Engineer: The target is a bacterial nucleotidyltransferase.

Target sequence: MFPQLIPYFRNQPVKRAYLFGSAARGEQTKDSDIDILVELDYEQGADFYQFLDMQEQLSALLNMTVDLVSANGLSPFIKPFIDQEKQLIYEKAA

Starting minibinder: PGYYTANDIRQALREVRQAYGPNPEADTDELVRFIRRRYPDMSEEMARGTALLYKRYARLELAAQ

Folding the sequences together gives this model.
Amino acid sequence: MFPQLIPYFRNQPVKRAYLFGSAARGEQTKDSDIDILVELDYEQGADFYQFLDMQEQLSALLNMTVDLVSANGLSPFIKPFIDQEKQLIYEKAA
Amino acid sequence: PGYYTANDIRQALREVRQAYGPNPEADTDELVRFIRRRYPDMSEEMARGTALLYKRYARLELAAQ
């Protein structure tokens, strides 16, 4: 659905990236935020500055509002619900 | 909804900056408590990352003066 995301994440310190929320459920409209969950690769130098900058870059790339969430920021209460609906869009090669 | 976005983190940074000014020497554990009081579902790790980023921005702001 968003083919430009794969080459973008390939250049980022990210292990995996997923869609979740309305886009993952096929319920997205033109006015919907795009919910993206990232597993940051701290061993490859990820930090919180890059995480925030990534949200801005993704919003510009897609020309849409992007809600970017770090996987280590999910509460244990919501994580199972996100895990049930999330769809993998990028995984770093081993 | 049980998670915080990058934009929520930016809002938390603004609130810390409003409360503490540009203060890179602020106690990190105090900043974490301040953030988690306002954002109770934020994990310890995420609140600490936010506090450290605030301090980095505070340091850069003072260096630019």

Analyst: All structures and outcomes here are computed, so each verdict reflects a prediction about the interface and not a measured affinity.

Engineer: The first candidate is G49->S, in the binder's third helix, where the glycine only grazes the target's F48. How does it fare?

Analyst: It is predicted to bind more tightly than the start, so it becomes the template, the running best on which further swaps are made. The serine rests against F48. Glycine has no side chain, so even a small one probably fills some space beside that aromatic ring.

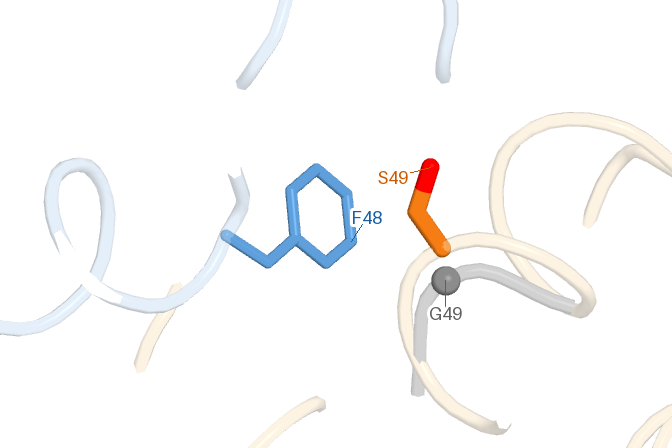
The binder's G49->S swap beside target F48, with the old residue in gray, the new one in orange and target residues in blue. Each close-up shows one of several predicted models, with close polar atoms joined by dashes; some don't hold up in repeat predictions, and the text doesn't count them.

Engineer: What about Y4->L, in the binder's opening loop? The tyrosine makes light contact with target L68, V69 and G73.

Analyst: That comes out behind in the prediction, and Y4 stays. The candidate cannot be placed on the target with confidence. The tyrosine may help shape the loop, but its faint contacts do not explain the loss.

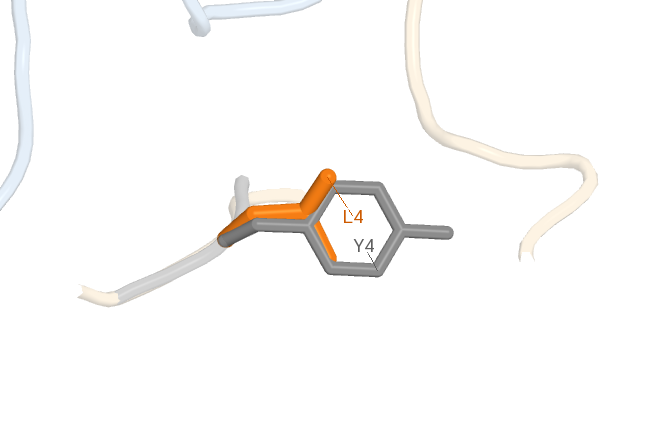
A close-up of Y4->L in the binder, with no target residue near enough to draw.

Engineer: In the binder's first helix, L13 just brushes target L52. What does L13->I do?

Analyst: Predicted binding is about the same, and the template keeps leucine. Isoleucine brushes L52 just as lightly, so this peripheral contact seems indifferent to where the hydrophobic side chain branches.

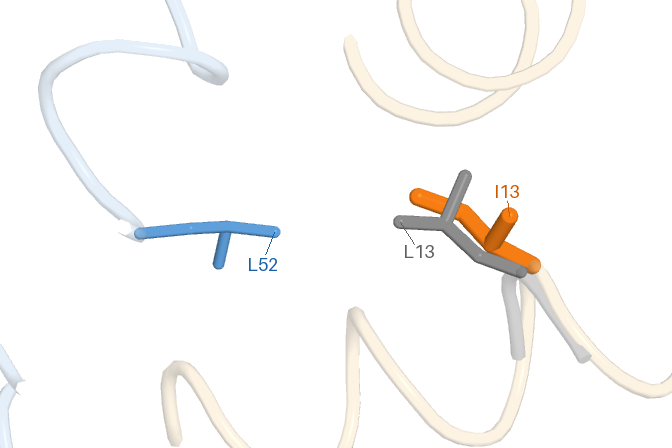
The binder's L13->I swap next to target L52.

Engineer: Back in the third helix, binder S49 lies against target F48. How does S49->Q compare?

Analyst: It comes out ahead in the prediction, and Q49 is carried forward. Glutamine also packs against F48. The partner is unchanged, but a longer side chain may cover more of the ring while leaving its amide free for polar interactions.

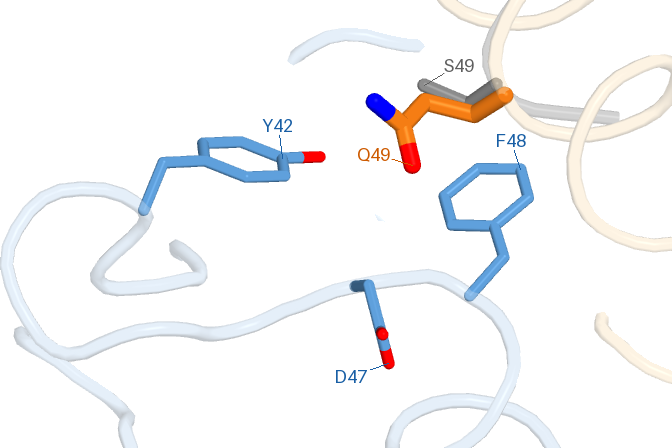
S49->Q in the binder, with target Y42, D47 and F48.

Engineer: Binder A6, in the first helix, nestles against target F51 and Q55, and its backbone hydrogen bonds to that of target L68. What happens with A6->I?

Analyst: The candidate is predicted to bind far more weakly, so alanine stays. No reliable bound arrangement emerges. The backbone bond holds the chains close here, probably leaving too little room for a bulky, branched side chain.

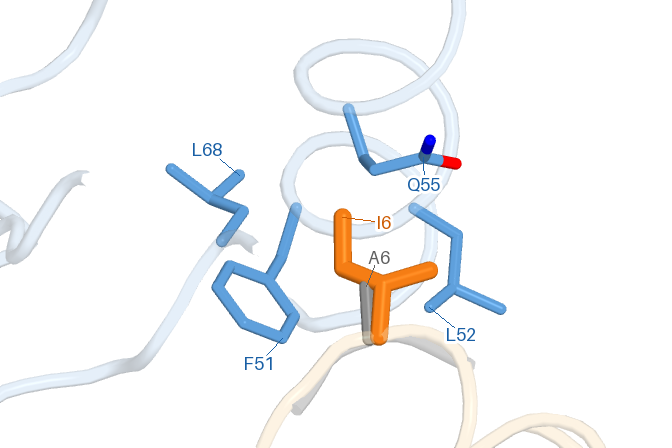
The A6->I variant laid onto the earlier design's pose, among target F51, L52, Q55 and L68.

Engineer: One turn along, binder R10 packs against target L52 and E56, forms a salt bridge with E56, and hydrogen bonds to target Q55 and the backbone of L52. What about R10->L?

Analyst: It falls far behind in the prediction, and the template is unchanged. Where this candidate would sit is uncertain. Leucine offers hydrophobic surface but has no charge or side-chain hydrogen bond donors, so losing arginine's polar network is the likely cost.

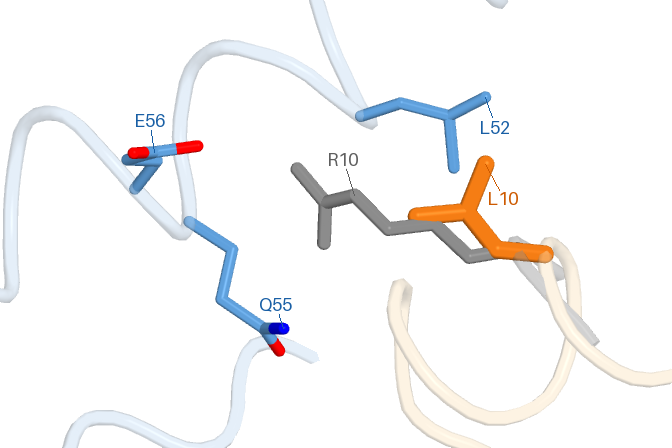
The binder's R10->L swap facing target L52, Q55 and E56.

Engineer: In the opening loop, binder Y3 leans on target F20, V69 and L74. How does Y3->G do?

Analyst: Much weaker binding is predicted, and Y3 is retained. The candidate finds no convincing placement. Glycine removes the whole ring from a hydrophobic patch and makes the loop more flexible, and either effect could contribute.

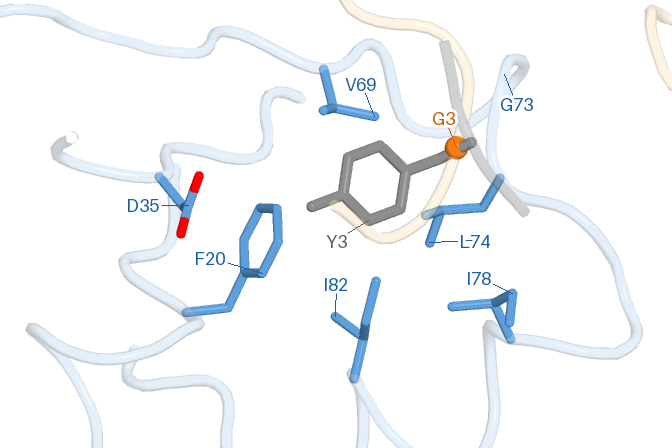
Y3->G in the binder, with surrounding target residues including F20, V69, L74 and I78.

Engineer: Binder M46, in the third helix, sits against target F48 and G73. What comes of M46->Q?

Analyst: It is predicted to bind more weakly and is set aside. Glutamine keeps the F48 contact and adds a hydrogen bond to target S70, but no longer packs against G73. An amide must shed water to enter an interface, and the new bond may not repay that cost.

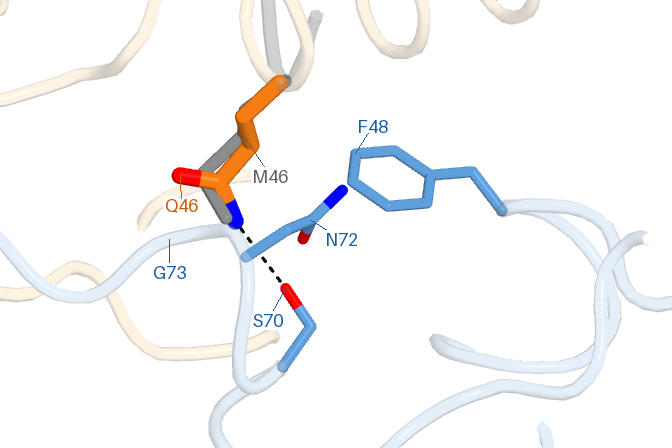
The binder's M46->Q swap near target F48, S70, N72 and G73.

Engineer: And M46->V, replacing the same methionine against target F48 and G73?

Analyst: This candidate comes out ahead in the prediction and becomes the template. Valine packs against target F48 and N72, while binder E45 loses its hydrogen bond to N72. Taken with glutamine, this suggests the site suits a compact nonpolar group, which has less motion to give up than methionine.

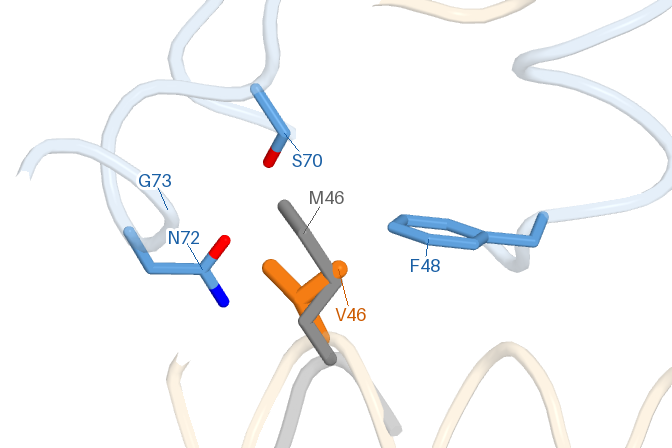
M46->V in the binder, alongside target F48, S70, N72 and G73.

Engineer: Further along that helix, binder T50 has only glancing contact with target F48. What does T50->F give?

Analyst: A large drop in predicted binding, so threonine stays. The modelled complex is too uncertain to assign contacts. Phenylalanine may crowd F48 or disturb the packing of the binder's own helices, though the original light contact cannot settle the cause.

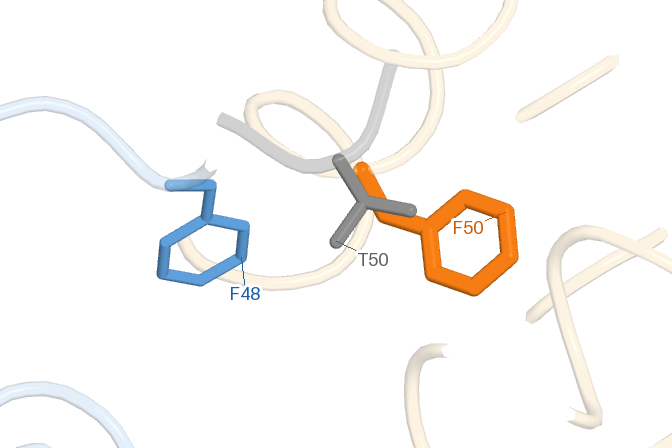
The binder's T50->F swap beside target F48.

Engineer: What about A6->P in the first helix? The binder's alanine touches target F51 and Q55 and makes the backbone hydrogen bond with target L68.

Analyst: It comes out far behind in the prediction, and A6 stays. Proline packs against target F51, L52, Q55 and L68, but the backbone bond is gone. Elsewhere, binder Y3 gains contact with target I78, binder Y4 packs against target G73, and binder N7 hydrogen bonds to Q55. Binder T5 loses its packing against target D67, and binder R10 loses its L52 packing and its Q55 hydrogen bond.

Proline has no backbone amide hydrogen to donate, which plausibly accounts for the missing bond and the shifts around it. Together with isoleucine, it points to a need for both small size and a free backbone NH.

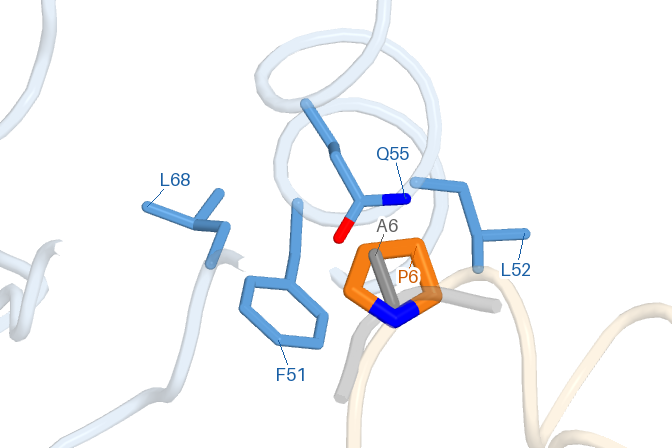
A6->P in the binder, among target F51, L52, Q55 and L68.

Engineer: Binder L53, in the third helix, presses against target F48, Y49 and L52. How does L53->A fare?

Analyst: It is predicted to bind far more tightly and is the new template. Alanine keeps only the F48 contact, but binder Y57 now reaches target L52 and binder L60 meets target Y49. Binder T5 gives up its packing against target D67, and binder S43 loses a hydrogen bond to the backbone of target N72. A reasonable inference is that leucine props the helix away, whereas alanine lets its later turns settle onto the target.

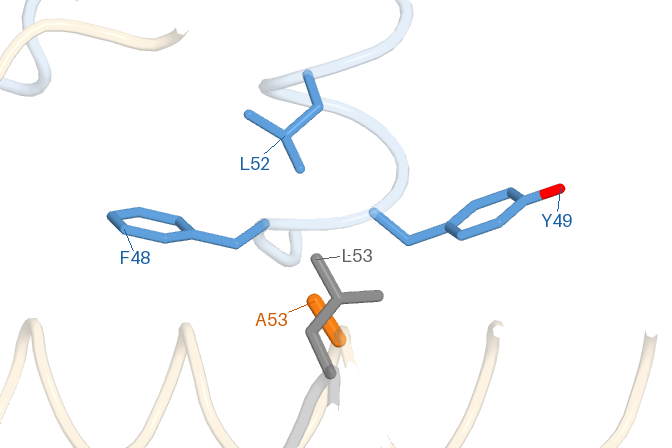
The binder's L53->A swap with target F48, Y49 and L52.

Engineer: In this template, T5 in the binder's opening loop only skims target D67, L68 and V69. What about T5->R?

Analyst: The prediction puts it behind, so T5 remains. Arginine packs against D67 and V69, but no salt bridge appears despite the nearby aspartate. Confining a long, charged side chain without that pairing may cost more than the packing returns.

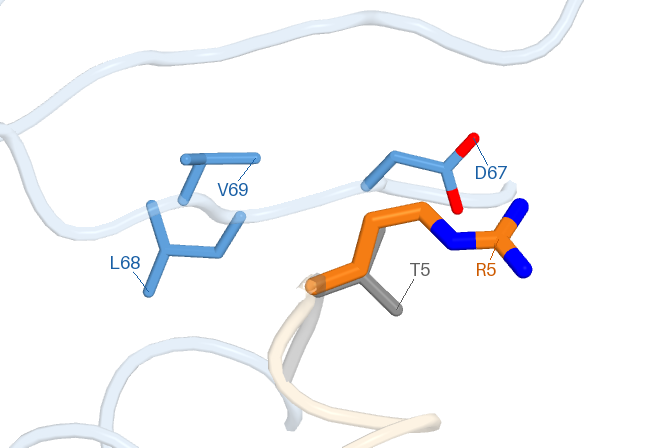
T5->R in the binder, next to target D67, L68 and V69.

Engineer: In the first helix, binder R10 still has its packing and polar bonds across target L52, Q55 and E56. How does R10->N compare?

Analyst: It is predicted to bind far more weakly, and arginine is kept. No dependable binding position is found. Asparagine can form hydrogen bonds, but it is short and neutral. Since leucine also falls far behind, the site probably depends on reach, positive charge or both.

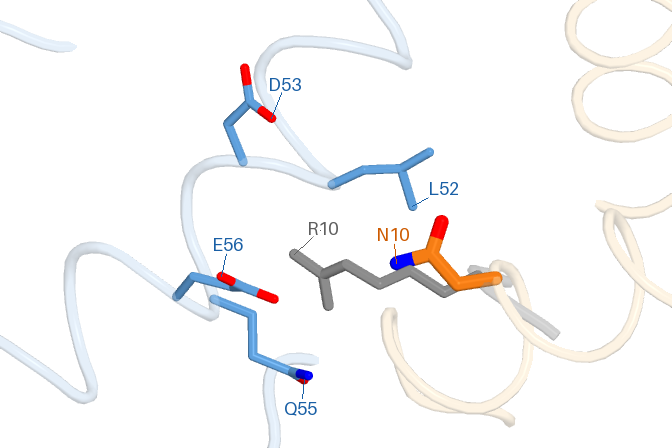
The binder's R10->N swap opposite target L52, D53, Q55 and E56.

Engineer: At the tip of the binder's opening loop, P1 makes marginal contact with target I78. What does P1->Y do?

Analyst: That candidate comes out behind in the prediction and is not carried forward. The tyrosine makes no consistent contact with the target. A mobile chain end may leave the ring exposed, but the contacts say little about why it does worse.

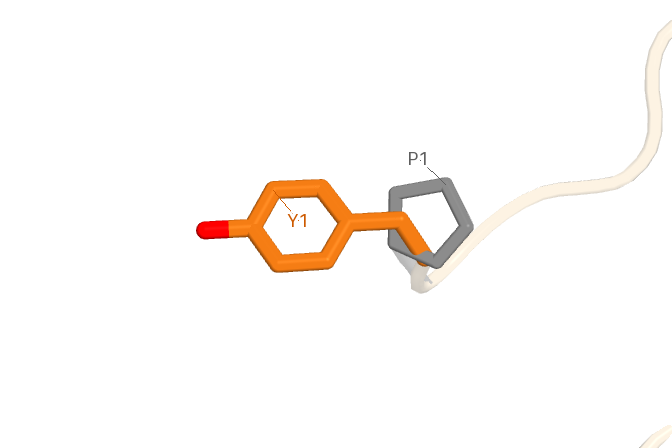
A close-up of P1->Y in the binder, with no target residue within drawing range.

Engineer: Binder R56, in the third helix, forms a salt bridge with target D47 and lies against target Y49. What about R56->K?

Analyst: The two are about level in the prediction, so the template keeps R56. Lysine preserves both the salt bridge and the packing, which suggests that either long, positively charged side chain can serve here.

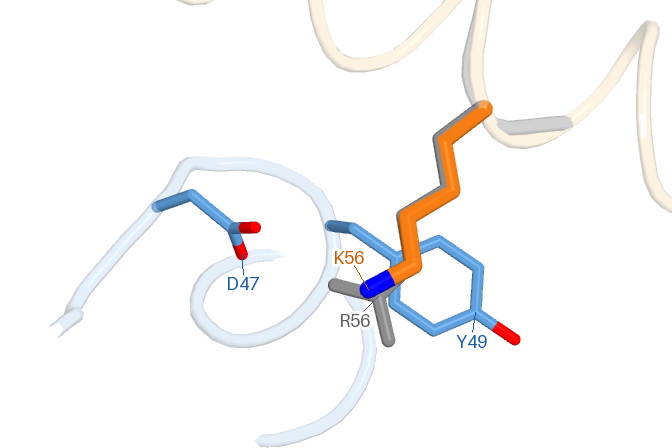
The binder's R56->K swap beside target D47 and Y49.

Engineer: In the first helix, binder N7 scarcely reaches target Q55. How does N7->V turn out?

Analyst: Predicted binding is essentially unchanged, and N7 stays. Valine has similarly faint contact with Q55, while binder R10 loses its hydrogen bond to Q55 and its packing against target E56. Its salt bridge remains, so perhaps not every part of that arginine's network matters equally.

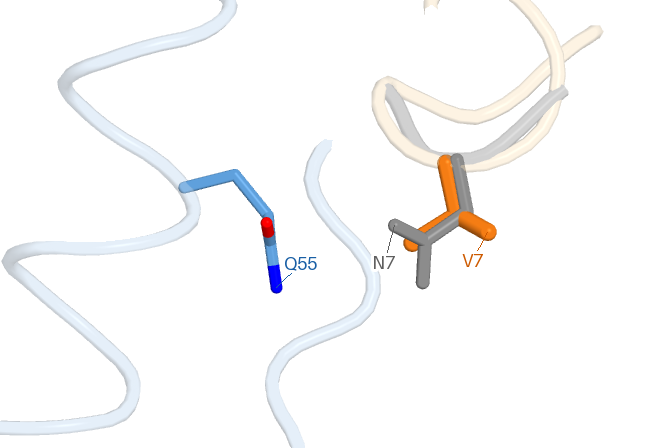
N7->V in the binder, near target Q55.

Engineer: Which design ranks best overall?

Analyst: The template carrying M46->V, L53->A and G49->Q, the last by way of serine. It is predicted to bind far more tightly than the start, and its interface is modelled with confidence. In that complex, binder Q49 packs against target Y42 as well as F48 and hydrogen bonds to the backbone of F48.

Final sequence: PGYYTANDIRQALREVRQAYGPNPEADTDELVRFIRRRYPDMSEEVARQTALAYKRYARLELAAQ

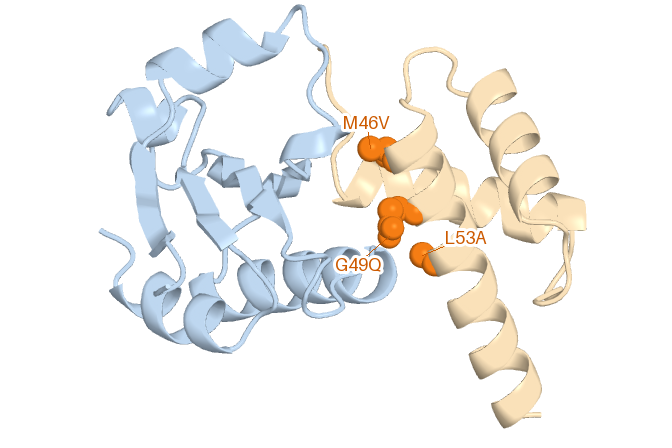
The whole final complex, with the target in pale blue, the binder in pale orange and side chains that differ from the start as orange spheres.

Engineer: So what does this target want from a binder?

Analyst: Near the binder's N-terminus, the predictions favor an aromatic ring at position 3 over target F20, V69 and L74, next to a backbone hydrogen bond between binder G2 and target S75. They favor a small residue at position 6 that can keep the backbone bond with target L68, and arginine at 10 to reach target L52, Q55 and E56. Binder I9 adds hydrophobic contact with target F48 and L52.

Along the third helix, they favor a close fit around target F48, with compact, nonpolar valine at 46, the longer glutamine at 49 and small alanine at 53. Binder Y57 and L60 then cover target Y49, and either arginine or lysine at 56 pairs with target D47.

The predictions argue against bulk or proline at 6, a large ring at 50, a shorter neutral residue at 10, a polar amide at 46 and removing the ring at 3. Tyrosine at 1, leucine at 4 and arginine at 5 also lose ground, while the swaps at 7 and 13 make little difference. Extra contacts at one residue are no guarantee of tighter predicted binding, and a smaller side chain can come out ahead where it appears to let its neighbors fit.